The starting design is a 117-residue nanobody (VHH) that has no well-defined position on its target, an HTH cro/C1-type domain-containing protein from Clostridium. All structures and binding effects described here come from computation, not from measurement.

Target sequence: MLSAEKMKHLRLLHGISQVELGKEMGISKNLISMVENRKQNYTQEWHDKYINAIYKVAAEKKKEILKSNDIQEIEEKAEETKKNLEKETKK

Starting nanobody: DVQLVESGGGVVQPGGSLRLSCVASGYPVIFLETGWYRQAPGKEREKVAHIDAFGLISYADSAKGRFTISRDESKNTVYLQMNSLRPEDTAAYYCRAYSDLTDTDYWGQGTLVTVSS

Folding the sequences together gives this model.
């Protein structure tokens, strides 16, 4: 089981916002933030759902990039992901 | 559009056991806060067991050590295993689900449990 800090680091490494992850997990970004900021305990089951959701969202982002034949379109998506990540960390 | 249907209630002798089931449709139960409530005649509805949004389980003092809440993702079902039943456990038992994402409560219609000799 990863620590709250390591879970947050993993999410940020994949460029996934708390809102995006929450939609995959069926919960609000507020609950994700509570766990990531060490304000809420969680089970191994919840931890596993968090991790699986990260990789599922990451796979969907990669799938969208691979569908594109336009290199500029790929660059725009990468930049958009970076901006979303920066917006989450400014909170 | 989540619907909850309870089953498994009935008449049982003191010291007996029952397993209540709550089958959910319309949304995966693993993404919901889920719980069991009960209401005896002339009393207010009270929480018996709860699984929160983080998977943490809690029980009312009257249920601790005797009742176990669980869920089965493959059947989209929440269970309440009730052991060492007492006459004071006699009530209508209700399944509750709550979505944090949509801030929405769902309730089943209830299943009756009667504990008597």
């Amino acid at each position: 089981m990863l620590s709250a800090e390591k879970m947050k680091h993993l999410r940020l490494l994949h460029g996934i916002s708390q809102v995006e992850l929450g939609k995959e997990m069926g919960i609000s970004k507020n609950l994700i933030s509570m766990v990531e900021n060490r304000k809420q305990n969680y089970t191994q089951e919840w931890h596993d759902k968090y991790i699986n959701a990260i990789y599922k969202v990451a796979a969907e982002k990669k799938k969208e990039i691979l569908k594109s034949n336009d290199i500029q379109e790929i660059e725009e998506k990468a930049e958009e992901t970076k901006k979303n990540l920066e917006k989450e960390t400014k909170k | 559009d989540v619907q909850l249907v309870e089953s498994g209630g009935g008449v049982v002798q003191p010291g007996g056991s029952l397993r209540l089931s709550c089958v959910a449709s319309g949304y995966p139960v693993i993404f919901l806060e889920t719980g069991w409530y009960r209401q005896a005649p002339g009393k207010e509805r009270e929480k018996v067991a709860h699984i929160d949004a983080f998977g943490l389980i809690s029980y009312a003092d009257s249920a601790k050590g005797r009742f176990t809440i669980s869920r089965d993702e493959s059947k989209n079902t929440v269970y309440l295993q009730m052991n060492s039943l007492r006459p004071e456990d006699t009530a209508a038992y209700y399944c509750r689900a709550y979505s944090d994402l949509t801030d929405t409560d769902y309730w089943g219609q209830g299943t009756l449990v009667t504990v008597s000799s």

Residues are numbered sequentially along each chain, not by an antibody scheme. Each mutant carries one replacement in the binder and is compared with the template, meaning the best design so far.

## Mutant 1: L101->Q

In CDR3, L101->Q is predicted to destabilize the complex, so leucine stays. Neither version can be placed reliably on the target, leaving no contacts to compare. Glutamine has a polar amide where leucine has only hydrocarbon, and the loss of hydrophobic surface may be the cost.

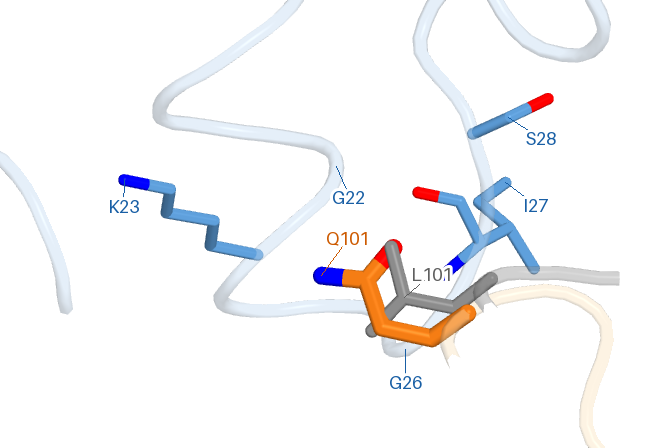
L101->Q near target G26, I27 and S28, with the old side chain in gray, the new one in orange and target residues in blue. Only one of the repeated predictions is pictured each time, with dashes for its possible hydrogen bonds; the text counts only contacts that most of the models share.

## Mutant 2: D100->Y

Next door in CDR3, D100->Y gives a poorer predicted binder and is dropped. A small, charged side chain becomes a large aromatic one. Bulk could be the problem, but the binding geometry remains uncertain.

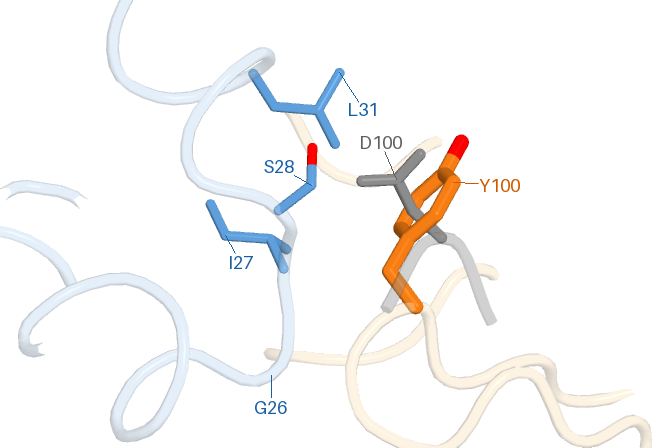
D100->Y beside target G26, I27, S28 and L31.

## Mutant 3: D100->S

With D100->S, predicted binding is essentially unchanged, and the template keeps aspartate. There is still no settled interface. Serine and tyrosine both remove the charge, yet only tyrosine carries a penalty, suggesting that size matters more than charge at this stage.

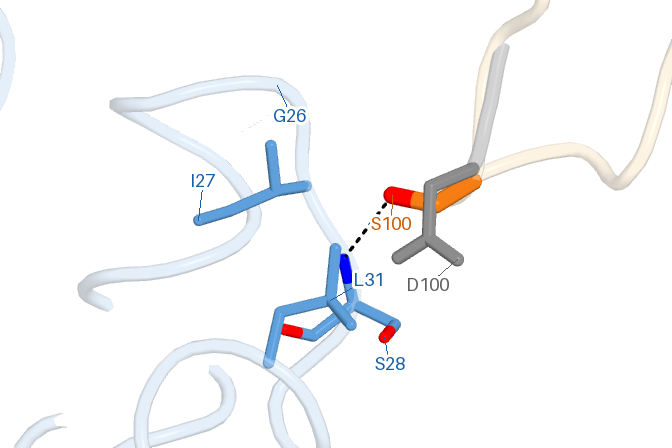
D100->S beside target G26, I27, S28 and L31.

## Mutant 4: L56->T

The CDR2 replacement L56->T reduces predicted binding and is set aside. No dependable contacts are available to explain it. Threonine is shorter and more polar than leucine, so this position may need a substantial nonpolar side chain.

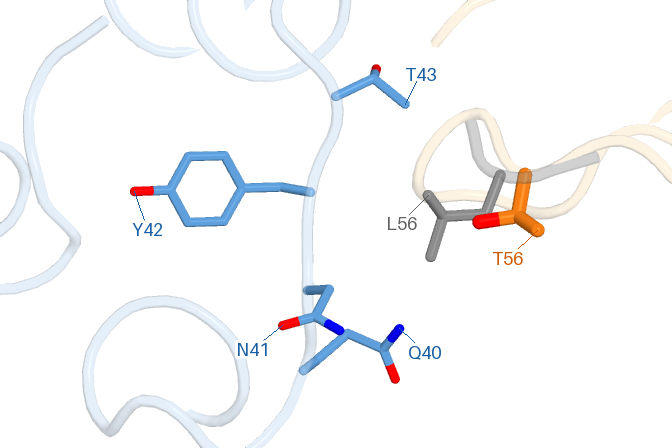
L56->T near target Q40, N41, Y42 and T43.

## Mutant 5: L56->F

At the same position, L56->F is predicted to stabilize the complex, and this mutant becomes the template. The nanobody now adopts a well-defined position, with its F56 lying against N41, Y42 and T43 in a target loop.

A flat, rigid ring offers a broad surface for packing along such a stretch of chain. Together with the threonine result, this suggests that a larger hydrophobic face helps to seat CDR2.

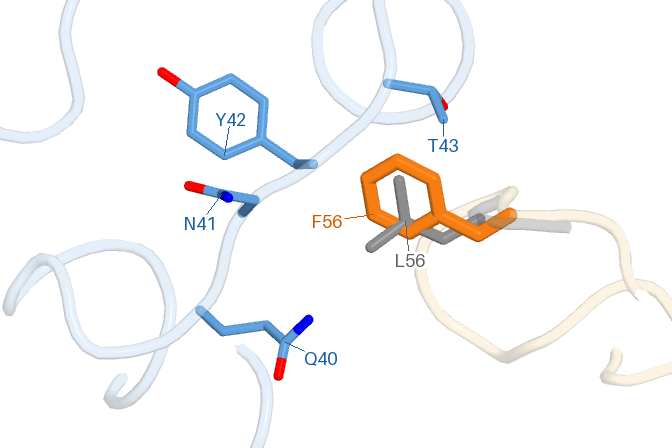
L56->F near target Q40, N41, Y42 and T43.

## Mutant 6: F31->V

In CDR1, F31->V leaves predicted binding about the same and is not adopted. Phenylalanine touches target M25 and K49, whereas the shorter valine reaches only M25. Elsewhere, binder D100 gains contact with target I27. The loss and gain may offset each other, or the ring may simply contribute little.

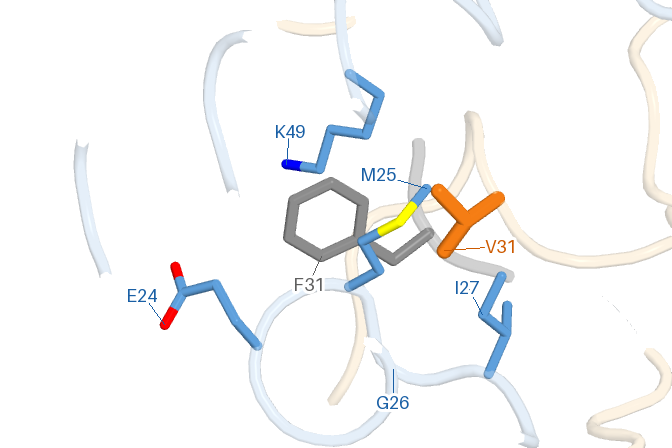
F31->V with target E24, M25, G26, I27 and K49.

## Mutant 7: F54->W

The CDR2 mutant F54->W is a poorer predicted binder, so phenylalanine remains. In the template, F54 nestles among target L31, V35, Q40 and W46, while its backbone hydrogen-bonds to both the backbone and the side chain of target T43.

With tryptophan, the nanobody's placement becomes uncertain. This largely hydrophobic site probably fits a phenyl ring more readily than the larger indole.

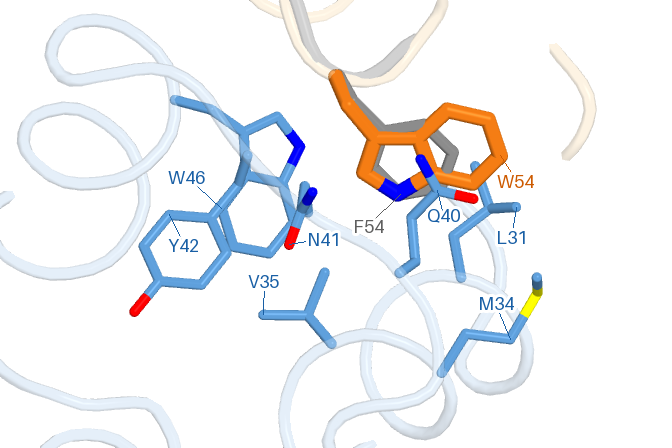
F54->W among target L31, V35, Q40, Y42 and W46.

## Mutant 8: D100->E

Predicted binding is about level after D100->E, and the template stands. Aspartate hydrogen-bonds to the backbone and side chain of target S28 and rests against S28 and L31. Glutamate preserves those hydrogen bonds and the L31 contact, giving up only the packing against S28. The carboxylate apparently does the same job on a slightly longer arm.

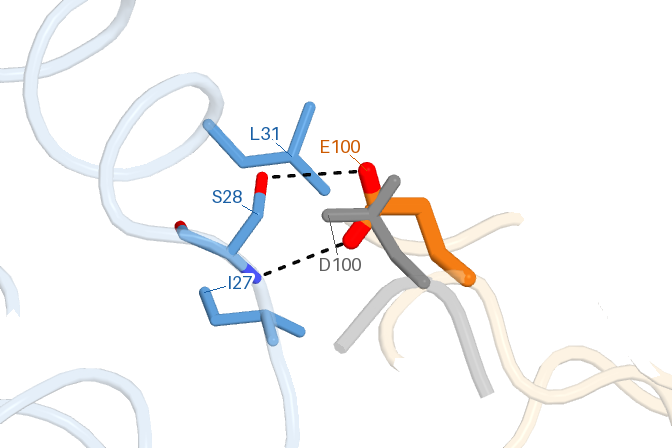
D100->E beside target I27, S28 and L31.

## Mutant 9: F54->N

F54->N is predicted to destabilize the complex greatly and is discarded. The ring that lay against target L31, V35 and W46 gives way to a small polar amide, and no clear binding arrangement survives. Asparagine could in principle make the same backbone hydrogen bonds to target T43, so the ring's packing is probably what holds this segment in place.

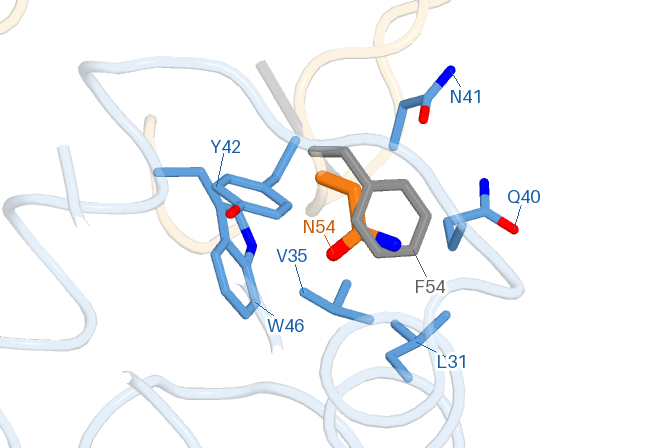
F54->N among target L31, V35, Q40, Y42 and W46.

## Mutant 10: S99->N

In CDR3, S99->N sharply reduces predicted binding, and serine is retained. S99 only grazes target G26, yet with asparagine the nanobody loses its defined position. So slight a contact does not explain so large an effect. The bigger side chain may crowd the interface or alter the shape of CDR3.

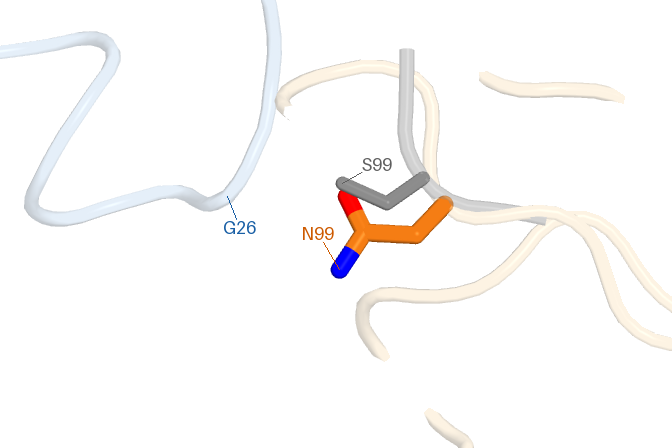
S99->N near target G26.

## Mutant 11: F31->Y

F31->Y makes no appreciable difference to predicted binding and is not carried forward. Tyrosine meets target M25 and K49 just as phenylalanine does. Its added hydroxyl finds no hydrogen-bond partner on the target, consistent with a neutral exchange.

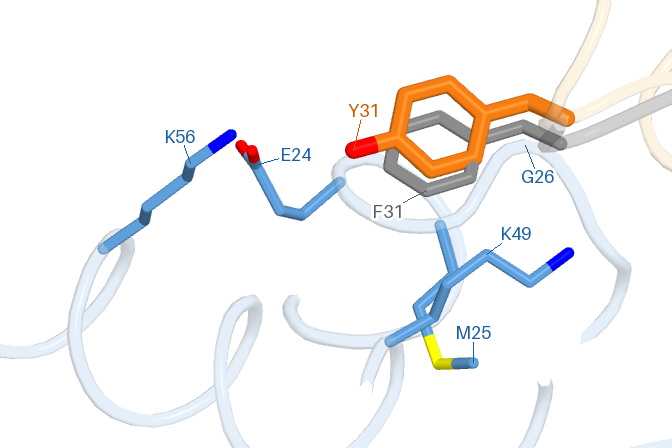
F31->Y with target E24, M25, G26 and K49.

## Mutant 12: G55->Y

In CDR2, G55->Y yields a better predicted binder, which becomes the template with F56 retained. Glycine, having no side chain, merely brushes target T43 and E45. Tyrosine packs against both and extends to W46 and K49 along the target helix.

The surrounding contacts shift too. Binder F54 gains target Y42, binder F31 gains target G26 but loses K49, and framework residue R71 loses its salt bridge to target E45. The added aromatic packing appears to outweigh these losses.

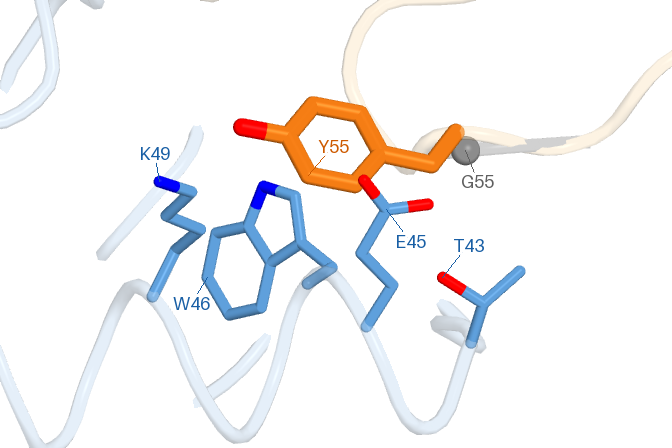
G55->Y alongside target T43, E45, W46 and K49.

## Mutant 13: F56->H

Predicted binding is reduced by F56->H, so the template keeps phenylalanine. Histidine touches the same target residues, N41, Y42 and T43. Elsewhere, binder Y27 gains a hydrogen bond to the backbone of target G26, binder L101 gains contact with target S28, and binder I30 loses target K49.

These shifts do not clearly account for the decline. Histidine is smaller and more polar than phenylalanine, so the result fits the preference for hydrophobic surface inferred from leucine and threonine.

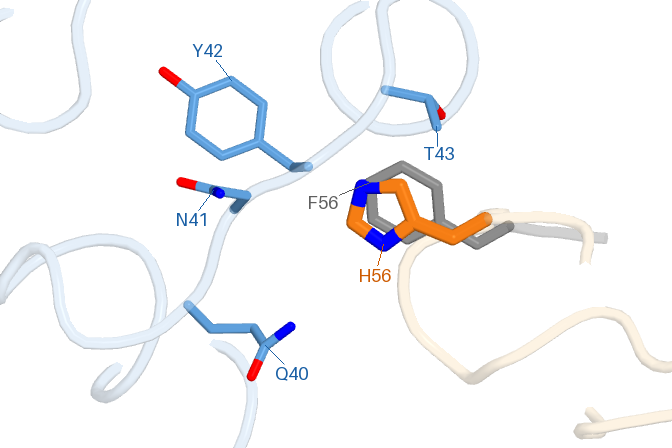
F56->H near target Q40, N41, Y42 and T43.

## Mutant 14: F54->S

F54->S produces a far poorer predicted binder and is rejected. Serine is too small to reproduce the ring's contacts with target L31, V35, Q40, Y42 and W46, and the interface is no longer well defined. Even with Y55 beside it, position 54 seems to need its ring: small polar residues cost a great deal, and the larger tryptophan costs less.

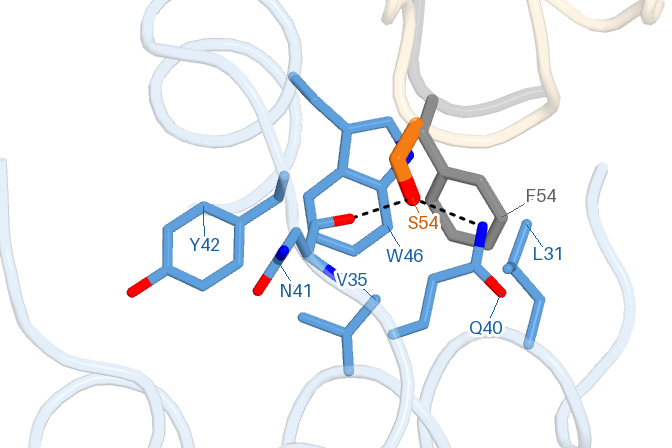
F54->S among target L31, V35, Q40, Y42 and W46.

## Mutant 15: F31->M

F31->M is predicted to stabilize the complex greatly, and it joins Y55 and F56 in the template. Phenylalanine at this stage contacts target E24, M25 and G26. Methionine keeps M25 and G26, while binder D100 picks up target I27.

The contacts alone do not explain the size of the gain, since valine also brings D100 against I27 without benefit, albeit in an earlier template. A flexible, unbranched side chain may fit the end of this target helix better than a rigid ring or a short, branched group.

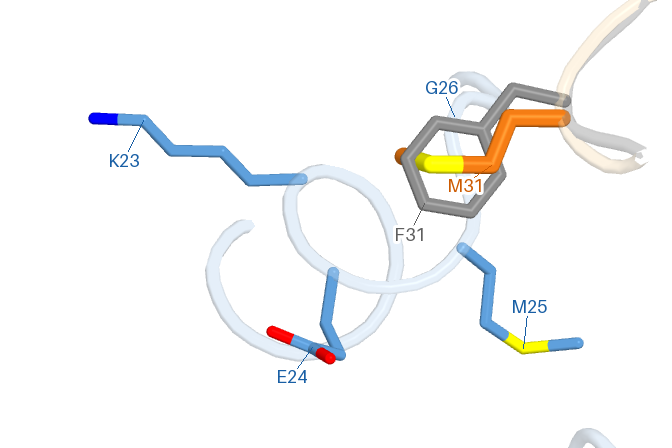
F31->M with target K23, E24, M25 and G26.

## Mutant 16: I30->M

With the neighboring CDR1 replacement I30->M, predicted binding is effectively unchanged, and isoleucine stays. Both side chains lie against target K49. Presumably either can cover the hydrocarbon part of that lysine about equally well.

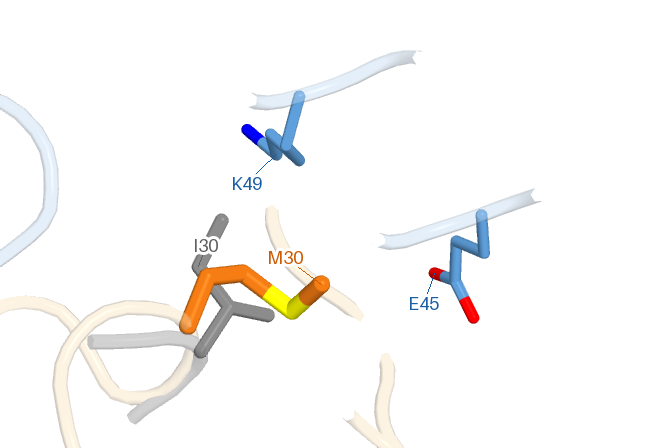
I30->M near target E45 and K49.

## The final design

The best design is mutant 15, which combines L56->F, G55->Y and F31->M. It is a far better predicted binder than the starting nanobody and has a well-defined modelled interface.

Final sequence: DVQLVESGGGVVQPGGSLRLSCVASGYPVIMLETGWYRQAPGKEREKVAHIDAFYFISYADSAKGRFTISRDESKNTVYLQMNSLRPEDTAAYYCRAYSDLTDTDYWGQGTLVTVSS

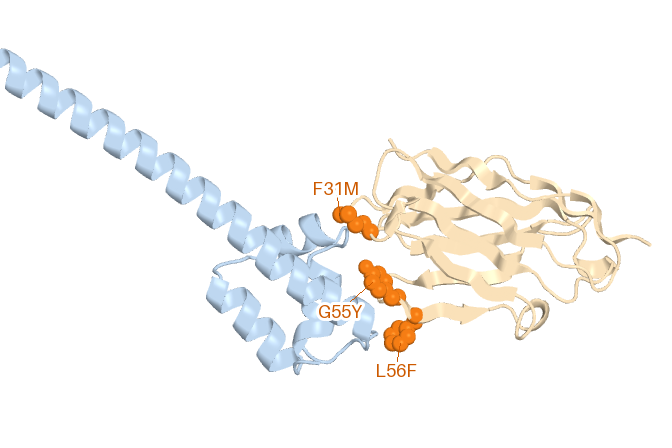
The whole final complex, with the target in pale blue, the binder in pale orange and the replaced side chains M31, Y55 and F56 as orange spheres.

## What this target wants from a binder

The predictions favor a run of aromatic residues in CDR2. Binder F54 occupies the site formed by target L31, V35, Q40, Y42 and W46. Beside it, Y55 covers the target helix around E45, W46 and K49, and F56 lies along the target loop from N41 to T43. Hydrogen bonds from the binder backbone support this packing, linking A53 to target W46 and F54 to target T43.

In CDR1, the favored residue at 31 is methionine, against target M25 and G26. Either isoleucine or methionine serves at 30 against target K49, which also forms a salt bridge with framework E73. In CDR3, either acidic residue at 100 can hydrogen-bond to target S28, while L101 supplies a nonpolar surface against target G26 and I27.

The predictions argue against small polar residues or tryptophan at binder position 54, threonine or histidine at 56, and asparagine in place of the small serine at 99. Tyrosine at 100 and glutamine at 101 are also disfavored, although that evidence comes only from the starting design, before it has a defined interface.